# Side-chain swaps in a minibinder for a PIN family toxin

The target is a PIN family toxin component of a toxin-antitoxin system from Cytophagales.

Target sequence: MNQPTVLDTNTLVSTIILPRSVPARAYQKAIDRGELVVSESTLAELYDVLQRSKFDKYVSLEKRLFFYAELAEIAIHVPITHTSTACRDPKDNKFLELALSASASFIISGDSDLLILHPFQGVAILSPADYLLN

Starting binder sequence: GRRRRRRRIRRVFFEQFRRAYRNFKRAMRRNGRRFRYDFDDDDDDDDDFYSRFSDNEARAARAFIAEVRRLFRRYRRAMRR

The two are predicted to dock like this:
């Protein structure tokens, strides 16, 4: 794994909701390179969001659950060995902790609260569009 | 503490979830199909997810979804404590 890559929850949700979007292409790049990393807490947040009924009108629950199942199978699961409190929103610290624990090269996010931390302890925090240019 | 308990609950949930998906993939292989979900296959979107499967395959897919919903309910109860 050359450049371990963290995708935030909104980027992953955008992938299944809008499969031809820039976030979906970033997801595909990370998966194709075998570089997507996840933790227990990032997977738990993703599942909690993906099961919400508000998405039923865009993509069926079955498609969202199969997407999650395949993602969980192909992603690299990383135990958390670092803590961080650098985010303005504490629930976003899990992405920093995962990136540090995985020795990640990238965190991919459209969230300005994460993007303003770039670069973070050797981790590049990039939008999906910028990640695609790498 | 509470943080350690939540990690254990998550770990158990993910172990059971991954096993359910493996069981589904085994059932698909017994029906001659190597299943891989393709999220960007927006072909027609007929509204029936199950129409892409034979009857035996659809039964396996429904069983997977039912098991996942059951596991999620248990997980939610455990996380409420």
């Amino acid at each position: 794994m050359n450049q371990p890559t963290v995708l935030d929850t909104n980027t992953l949700v955008s992938t299944i909701i809008l499969p031809r979007s820039v976030p979906a292409r970033a997801y595909q790049k990370a998966i194709d390179r075998g570089e997507l990393v996840v933790s227990e807490s990032t997977l738990a947040e993703l599942y909690d969001v993906l099961q919400r009924s508000k998405f039923d009108k865009y993509v069926s629950l079955e498609k969202r659950l199969f997407f999650y199942a395949e993602l969980a199978e192909i992603a690299i699961h990383v135990p958390i060995t670092h803590t961080s409190t650098a985010c303005r929103d504490p629930k976003d610290n899990k992405f920093l902790e995962l990136a540090l624990s995985a020795s990640a090269s990238f965190i991919i996010s459209g969230d300005s609260d994460l993007l303003i931390l770039h670069p973070f302890q050797g981790v590049a925090i990039l939008s999906p569009a910028d990640y695609l240019l790498n | 503490g509470r943080r350690r308990r939540r990690r254990r609950i998550r770990r158990v949930f993910f172990e059971q979830f991954r096993r359910a998906y493996r069981n589904f993939k085994r059932a698909m292989r017994r029906n001659g199909r190597r299943f891989r979900y393709d999220f960007d296959d927006d072909d027609d979107d007929d509204d029936d997810f199950y129409s892409r499967f034979s009857d035996n395959e659809a039964r396996a897919a429904r069983a997977f979804i039912a098991e996942v919903r059951r596991l999620f309910r248990r997980y939610r109860r455990a996380m409420r404590r």

All structures and outcomes here are computed predictions, untested by experiment.

## Tyrosine in place of Phe17, leucine in place of Phe72

How do these swaps, one in each binder helix, fare against the starting design?

They are predicted to impair binding severely. Originally, Phe17 rests against the target's Tyr68 and Ala69, and Phe72 against its Tyr47 and Gln51. The mutant has no reliable pose, so its own contacts are unknown. An added hydroxyl or a lost ring could be responsible.

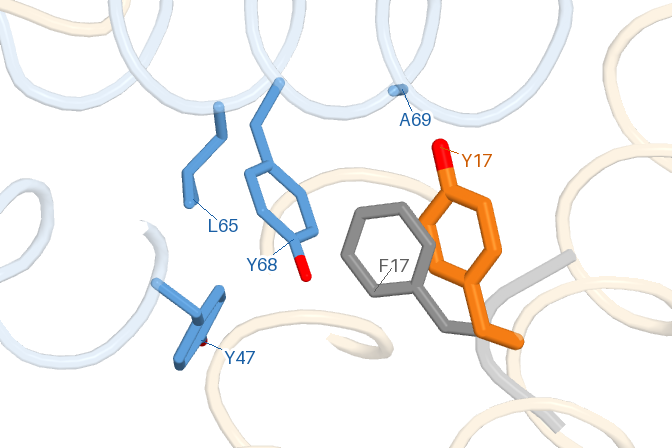
Tyrosine in place of Phe17, overlaid on the earlier pose near target Tyr47, Leu65, Tyr68 and Ala69, with the old side chain gray, the new one orange and target residues blue. These views use one predicted model apiece and draw its polar contacts as dashes; some don't hold up in repeat predictions, and the text doesn't count them.

## Asparagine in place of Arg7, tyrosine in place of Phe49

What follows from changing the binder's first helix and its loop together?

Predicted binding is greatly impaired, and the mutant cannot be placed with confidence. Arg7 only grazes the target's Glu40, while Phe49 lies against its Glu62, Lys63 and Phe66. Losing a positive charge near Glu40 or fitting a hydroxyl into the loop contact may be costly.

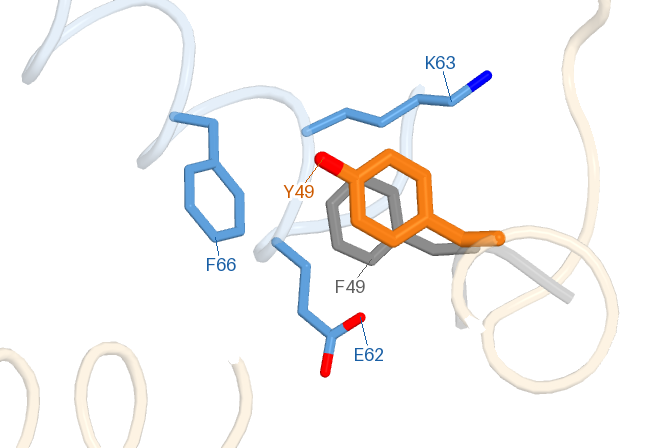
Tyrosine in place of Phe49, with target Glu62, Lys63 and Phe66.

## Histidine in place of Arg18, lysine in place of Ile65

What happens when one binder helix gives up a charge and the other gains one?

The pair is predicted to impair binding sharply, leaving no dependable pose. Arg18 merely brushes the target's His77, but Ile65 nestles against its Glu62, Leu65 and Phe66. Lysine probably suits that largely oily patch poorly, though histidine may share the blame.

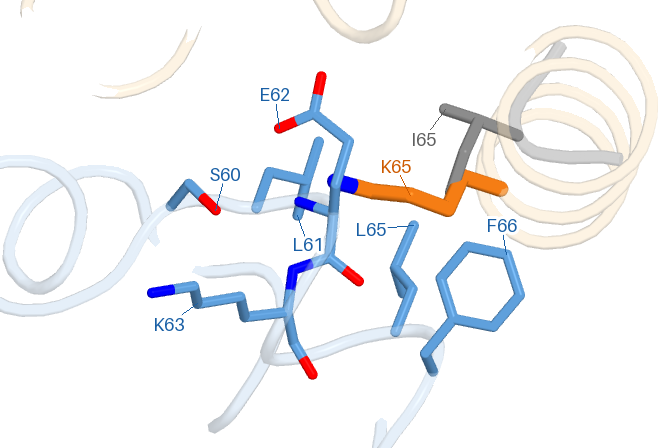
Lysine in place of Ile65, overlaid on the earlier pose near target Glu62, Leu65 and Phe66.

## Histidine in place of Arg10, proline in place of Ala61, tyrosine in place of Phe72

How does the binder respond to these three helix swaps?

A large impairment of binding is predicted, with the pose uncertain. Beforehand, Arg10 meets the target's Glu40, Ala61 skims its Phe66, and Phe72 touches its Tyr47 and Gln51. Proline lacks the backbone hydrogen that helices use for hydrogen bonding, making it one suspect among three.

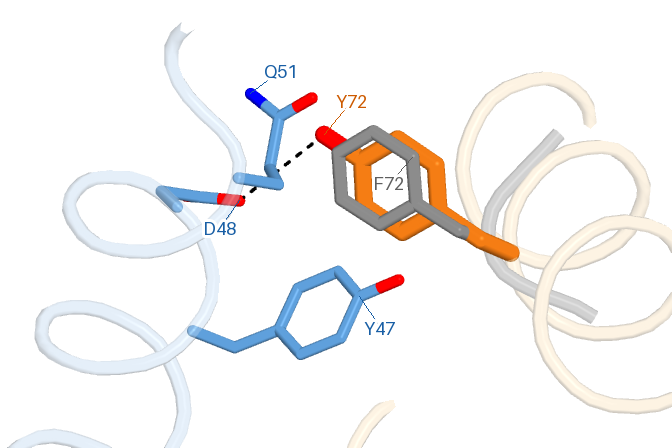
Tyrosine in place of Phe72, with target Tyr47, Asp48 and Gln51.

## Histidine in place of Asp43, asparagine in place of Asp44

What comes of removing two negative charges from the binder's loop?

The mutant is predicted to improve binding greatly and becomes the best design so far. Neither aspartate has a lasting target contact. His43 now leans on the target's Pro19, while Asn44 stays free. Elsewhere, binder Arg22 gains a salt bridge to target Glu73, and binder Asp42 meets target Lys63. The new contact may help, as may reduced repulsion within this aspartate-rich loop.

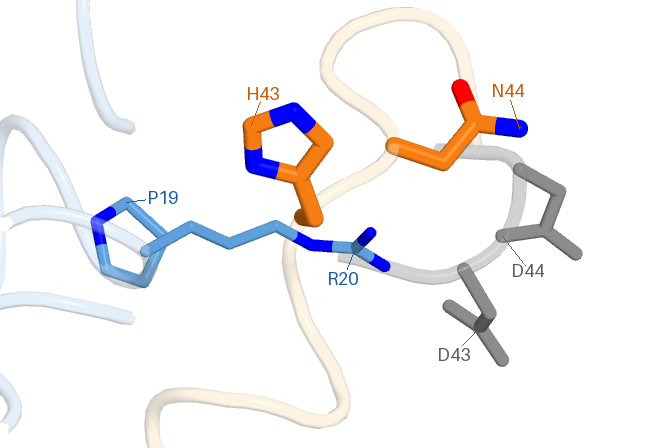
Histidine and asparagine in place of Asp43 and Asp44 near target Pro19 and Arg20, with the old binder overlaid on the new pose.

## Alanine in place of Phe17, tyrosine in place of Phe35, alanine in place of Val68

With His43 and Asn44 carried forward, what do two smaller side chains and an extra hydroxyl do?

They are predicted to impair binding heavily, and no trustworthy pose emerges. In the best design so far, Phe17 touches the target's Tyr47, Tyr68 and Ala69, Phe35 its Phe66, and Val68 its Leu65. The two alanines together may leave too little nonpolar surface, or the hydroxyl may fit badly.

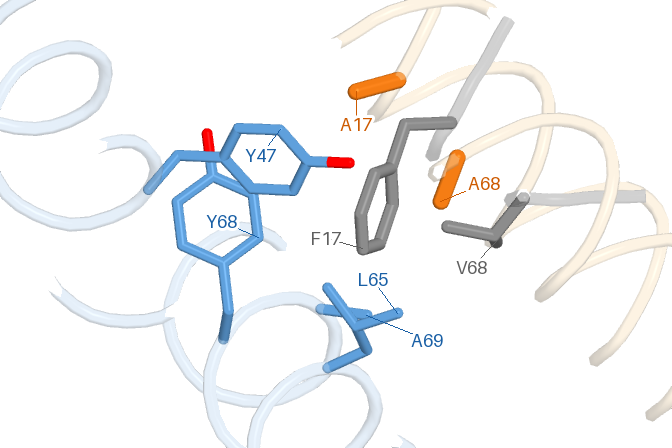
Alanines in place of Phe17 and Val68, with target Tyr47, Leu65, Tyr68 and Ala69.

## Lysine in place of Arg36, isoleucine in place of Ala61

How does a like-for-like charge in the loop fare alongside extra bulk in the second helix?

Together they are predicted to impair binding badly, with no credible pose. Arg36 forms a salt bridge with the target's Glu70, and Ala61 sits against its Phe66. Lysine keeps the charge but changes the hydrogen-bonding geometry, and isoleucine may crowd Phe66.

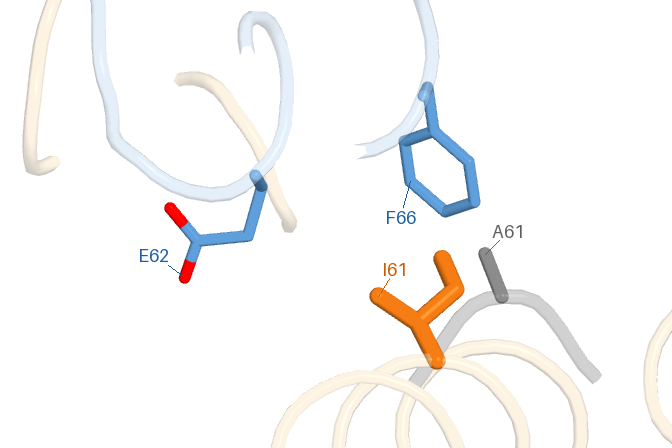
Isoleucine in place of Ala61, with target Glu62 and Phe66.

## Phenylalanine in place of His43, histidine in place of Asn44

What happens when these binder loop positions change again?

Binding is predicted to be greatly impaired. Phe43 keeps histidine's contact with the target's Pro19 and adds a backbone hydrogen bond to its Lys63. His44 also reaches Pro19, which asparagine did not. The salt bridge from binder Arg22 to target Glu73 disappears, but the contacts do not readily explain so large a drop.

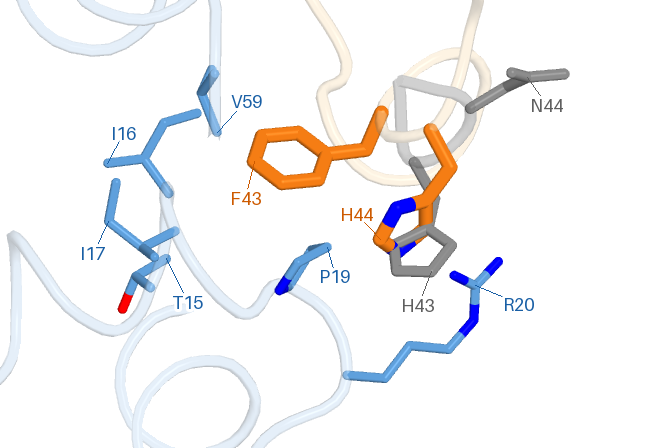
Phenylalanine and histidine in place of His43 and Asn44, near target Ile16, Pro19 and Arg20.

## Isoleucine in place of Phe14, phenylalanine in place of Tyr37

What is the effect of removing a ring from the first helix and a hydroxyl from the loop?

This pair is predicted to improve binding, giving a new best design so far. Phe14 lay against the target's Ala44 and Tyr68, whereas Ile14 meets its Glu40 and Leu43. Phe37 retains tyrosine's contacts with target Lys63, Phe66, Phe67 and Glu70 and adds Ile16.

Better nonpolar fit at either position may outweigh the losses: binder Arg22 and Lys25 give up salt bridges to target Glu73 and Glu70, and binder Asp42 leaves target Lys63.

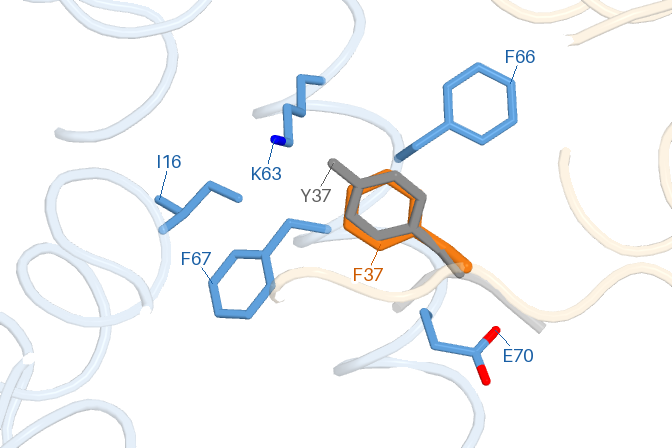
Phenylalanine in place of Tyr37, with target Ile16, Lys63, Phe66, Phe67 and Glu70.

## Asparagine in place of Arg10 and of Tyr21

With Ile14 and Phe37 also kept, how do two short polar residues fare in the first helix?

They are predicted to impair binding severely, and the pose becomes unreliable. Arg10 lies along the target's Glu40 and Ala44. Tyr21 spans its Phe66, Ala69, Glu70 and Glu73, hydrogen bonding to Glu70. Asparagine is probably too short to replace either, and it favors helices less.

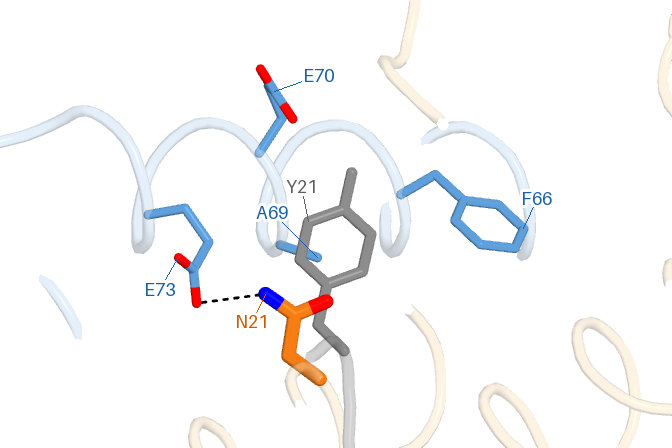
Asparagine in place of Tyr21, with target Phe66, Ala69, Glu70 and Glu73.

## Serine in place of Phe17, histidine in place of Arg36 and of Tyr50

What do these swaps across the binder's first helix and loop produce?

The prediction is sharply impaired binding without a settled pose. Serine removes the ring lying against the target's Tyr47, Tyr68 and Ala69. Arg36 by now hardly reaches target Glu70, while Tyr50 rests on target Glu62. Tiny, polar serine may suit its nonpolar surroundings poorly, though either histidine could contribute.

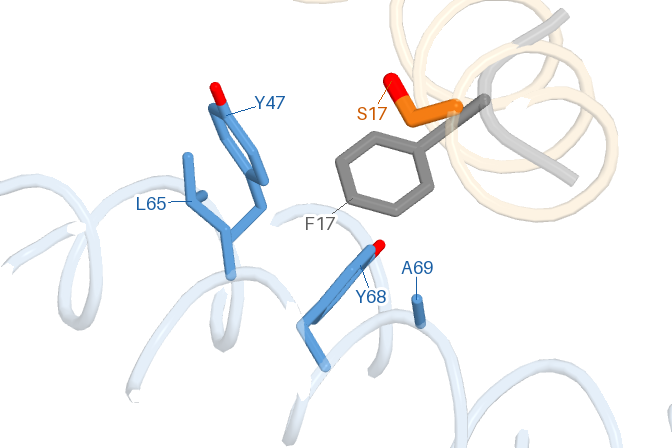
Serine in place of Phe17, overlaid on the earlier pose near target Tyr47, Leu65, Tyr68 and Ala69.

## Histidine in place of Phe17, valine in place of Asp46, tryptophan in place of Phe49

How does the binder take two ring exchanges and one fewer loop charge?

Predicted binding is essentially unchanged, so the swaps are not kept. His17 preserves contact with the target's Tyr47, Tyr68 and Ala69. Asp46 skimmed target Tyr58, Val59 and Ser60, while Val46 meets Glu62. Trp49 keeps target Phe66 but loses Glu62 and Lys63, and binder Val68 leaves target Leu65. Gains and losses may cancel.

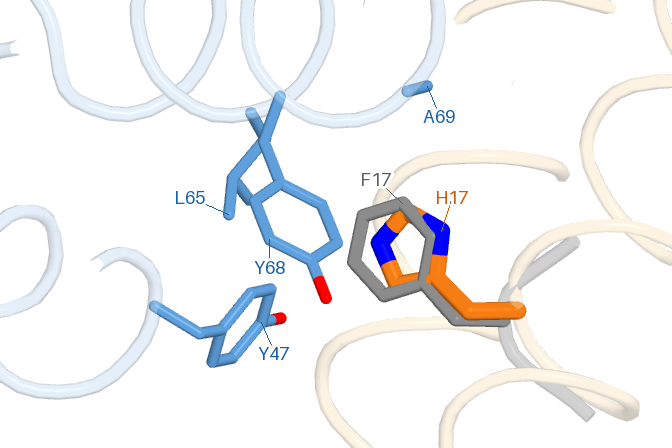
Histidine in place of Phe17, with target Tyr47, Leu65, Tyr68 and Ala69.

## Isoleucine in place of Phe17, asparagine in place of Arg18, leucine in place of Phe72

What follows when three large helix side chains shrink?

The mutant is predicted to impair binding greatly, and its pose shifts. Ile17 keeps the target's Tyr47 but trades Tyr68 and Ala69 for Leu65. Arg18 touched target His77 and hydrogen bonded to the backbone of target Ala72; Asn18 bonds to Tyr47 instead. Leu72 moves from target Tyr47 and Gln51 to Phe66, Ala69 and Glu70.

Binder Phe13 and Phe49 also lose target Tyr47 and Glu62, respectively. The original side chains may together hold the helices in register.

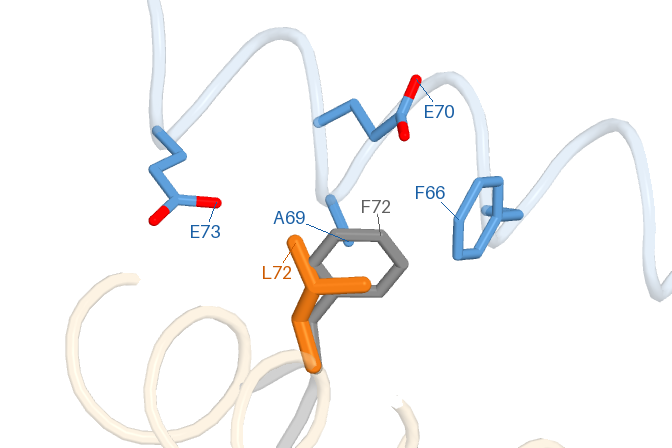
Leucine in place of Phe72 near target Phe66, Ala69, Glu70 and Glu73, with the old binder overlaid on the new pose.

## Asparagine in place of Arg18, glutamate in place of Asp40, methionine in place of Phe49

How does asparagine at binder position 18 fare with two loop swaps?

This combination is predicted to impair binding heavily, leaving the placement uncertain. Arg18 reaches the target's Ala72 backbone and His77, Asp40 forms a salt bridge with its Arg20, and Phe49 covers its Glu62, Lys63 and Phe66. Glutamate preserves the charge, so the lost arginine or ring seems the likelier cause.

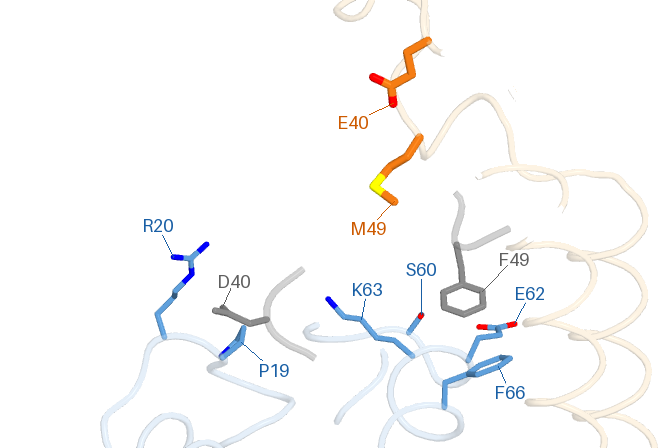
Methionine and glutamate in place of Phe49 and Asp40, overlaid on the earlier pose near target Arg20, Glu62, Lys63 and Phe66.

## Valine in place of Ile14, phenylalanine in place of Arg18, histidine in place of Phe64

What do these swaps in both binder helices do?

They are predicted to impair binding steeply, with no convincing pose. Valine shortens the side chain touching the target's Glu40 and Leu43. Phenylalanine cannot supply arginine's hydrogen bond to the target's Ala72 backbone, and histidine puts a polar ring where Phe64 meets target Phe66 and Ala69. Any of these could matter.

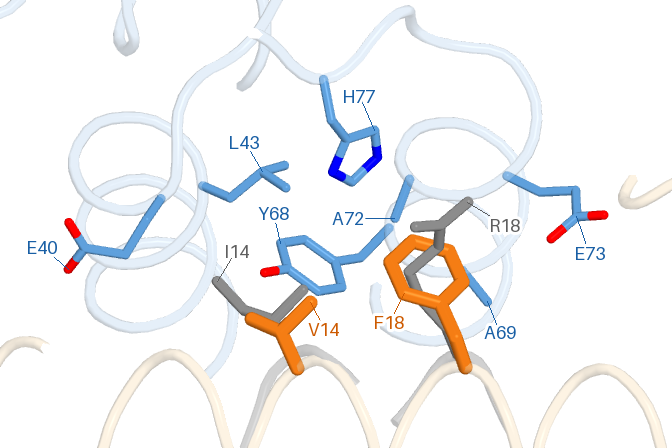
Phenylalanine and valine in place of Arg18 and Ile14, overlaid on the earlier pose near target Glu40, Leu43, Ala72 and His77.

## Methionine in place of Phe24, valine in place of Phe64

What happens when two binder rings give way to other nonpolar side chains?

Severely impaired binding is predicted, and the pose is unresolved. Both rings lie against the target's Phe66, with Phe64 also touching its Ala69. Nonpolar character alone seems insufficient here, suggesting that aromatic shape or size matters in at least one position.

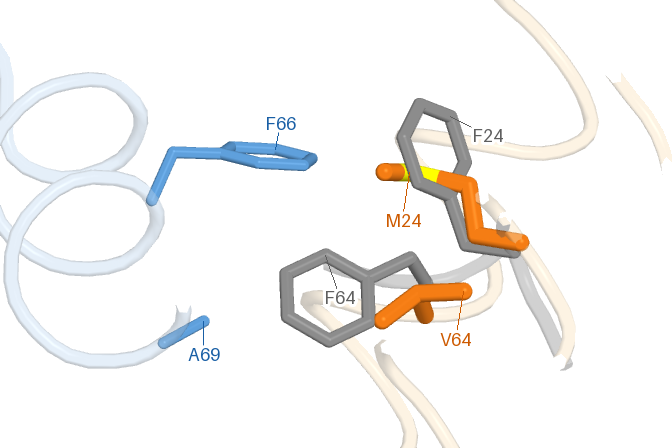
Valine and methionine in place of Phe64 and Phe24, with target Phe66 and Ala69.

## Methionine in place of Phe17, leucine in place of Arg36, asparagine in place of Asp45

How does a flexible helix side chain fare with two loop charges removed?

The trio is predicted to impair binding greatly. Met17 keeps the target's Tyr68 and Ala69 but loses Tyr47. Leu36, like arginine, only grazes target Glu70, and Asn45 drops a faint contact with target Lys63. Binder Arg18 and Arg22 even gain salt bridges to target Glu73, so the contacts leave the decline largely unexplained.

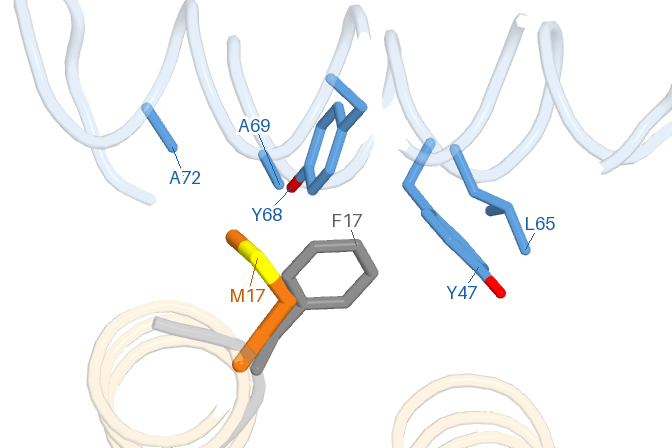
Methionine in place of Phe17, with target Tyr47, Leu65, Tyr68, Ala69 and Ala72.

## Valine in place of Phe17, aspartate in place of Asn44, alanine in place of Val68

What comes of shrinking two helix residues while restoring a loop charge?

The mutant is predicted to improve binding and becomes the best design so far. Val17 keeps only the target's Tyr68, and position 44 still has no lasting contact. Ala68 gives up valine's contact with target Leu65 and makes a backbone hydrogen bond to target Tyr47.

Binder Arg3 and Arg18 gain salt bridges to target Glu97 and Glu73, and binder Arg10 reaches target Ser41. The smaller side chains may let the helices settle differently, though no swap can be credited alone.

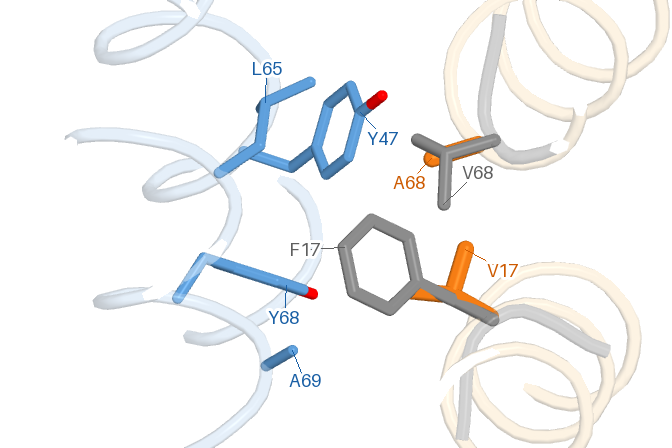
Valine and alanine in place of Phe17 and Val68, with target Tyr47, Leu65, Tyr68 and Ala69.

## What the predictions favor

This last mutant is the best overall, with a confidently modelled interface and far better predicted binding than the start. It carries Ile14, Val17, Phe37, His43 and Ala68, with position 44 back to aspartate.

Final binder sequence: GRRRRRRRIRRVFIEQVRRAYRNFKRAMRRNGRRFRFDFDDDHDDDDDFYSRFSDNEARAARAFIAEARRLFRRYRRAMRR

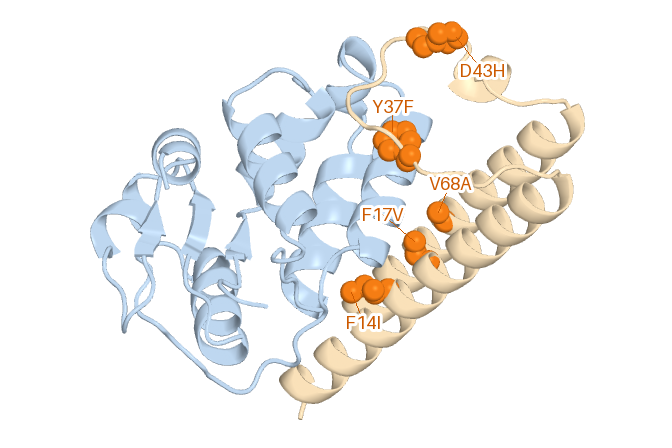
The final complex, with the target pale blue, the binder pale orange and side chains that differ from the start as orange spheres.

The predictions favor a nonpolar, mostly aromatic cluster around the target's Phe66, supplied by binder Tyr21, Phe24, Phe35, Phe37, Phe49, Phe64 and Ile65, with a small alanine at 61. Binder Phe39 covers target Pro19, Tyr27 and Phe67, while binder Phe13 and Phe72 meet target Tyr47. Compact branched side chains serve at binder positions 14 and 17, although 17 is sensitive to the swaps that accompany it.

Around this core, they favor complementary charges: binder Arg7 and Arg10 near target Glu40, Arg3 at Glu97, Arg18 and Arg22 at Glu73, and binder Asp40 at target Arg20. Histidine is favored at binder position 43, within the acidic loop.

The predictions argue against lysine at binder position 65, proline or bulk at 61, and replacing Arg10, Arg18, Tyr21, Arg36, Phe64 or Phe72. Each warning rests on combined swaps, so individual blame is uncertain. Added contacts or salt bridges do not by themselves ensure better predicted binding.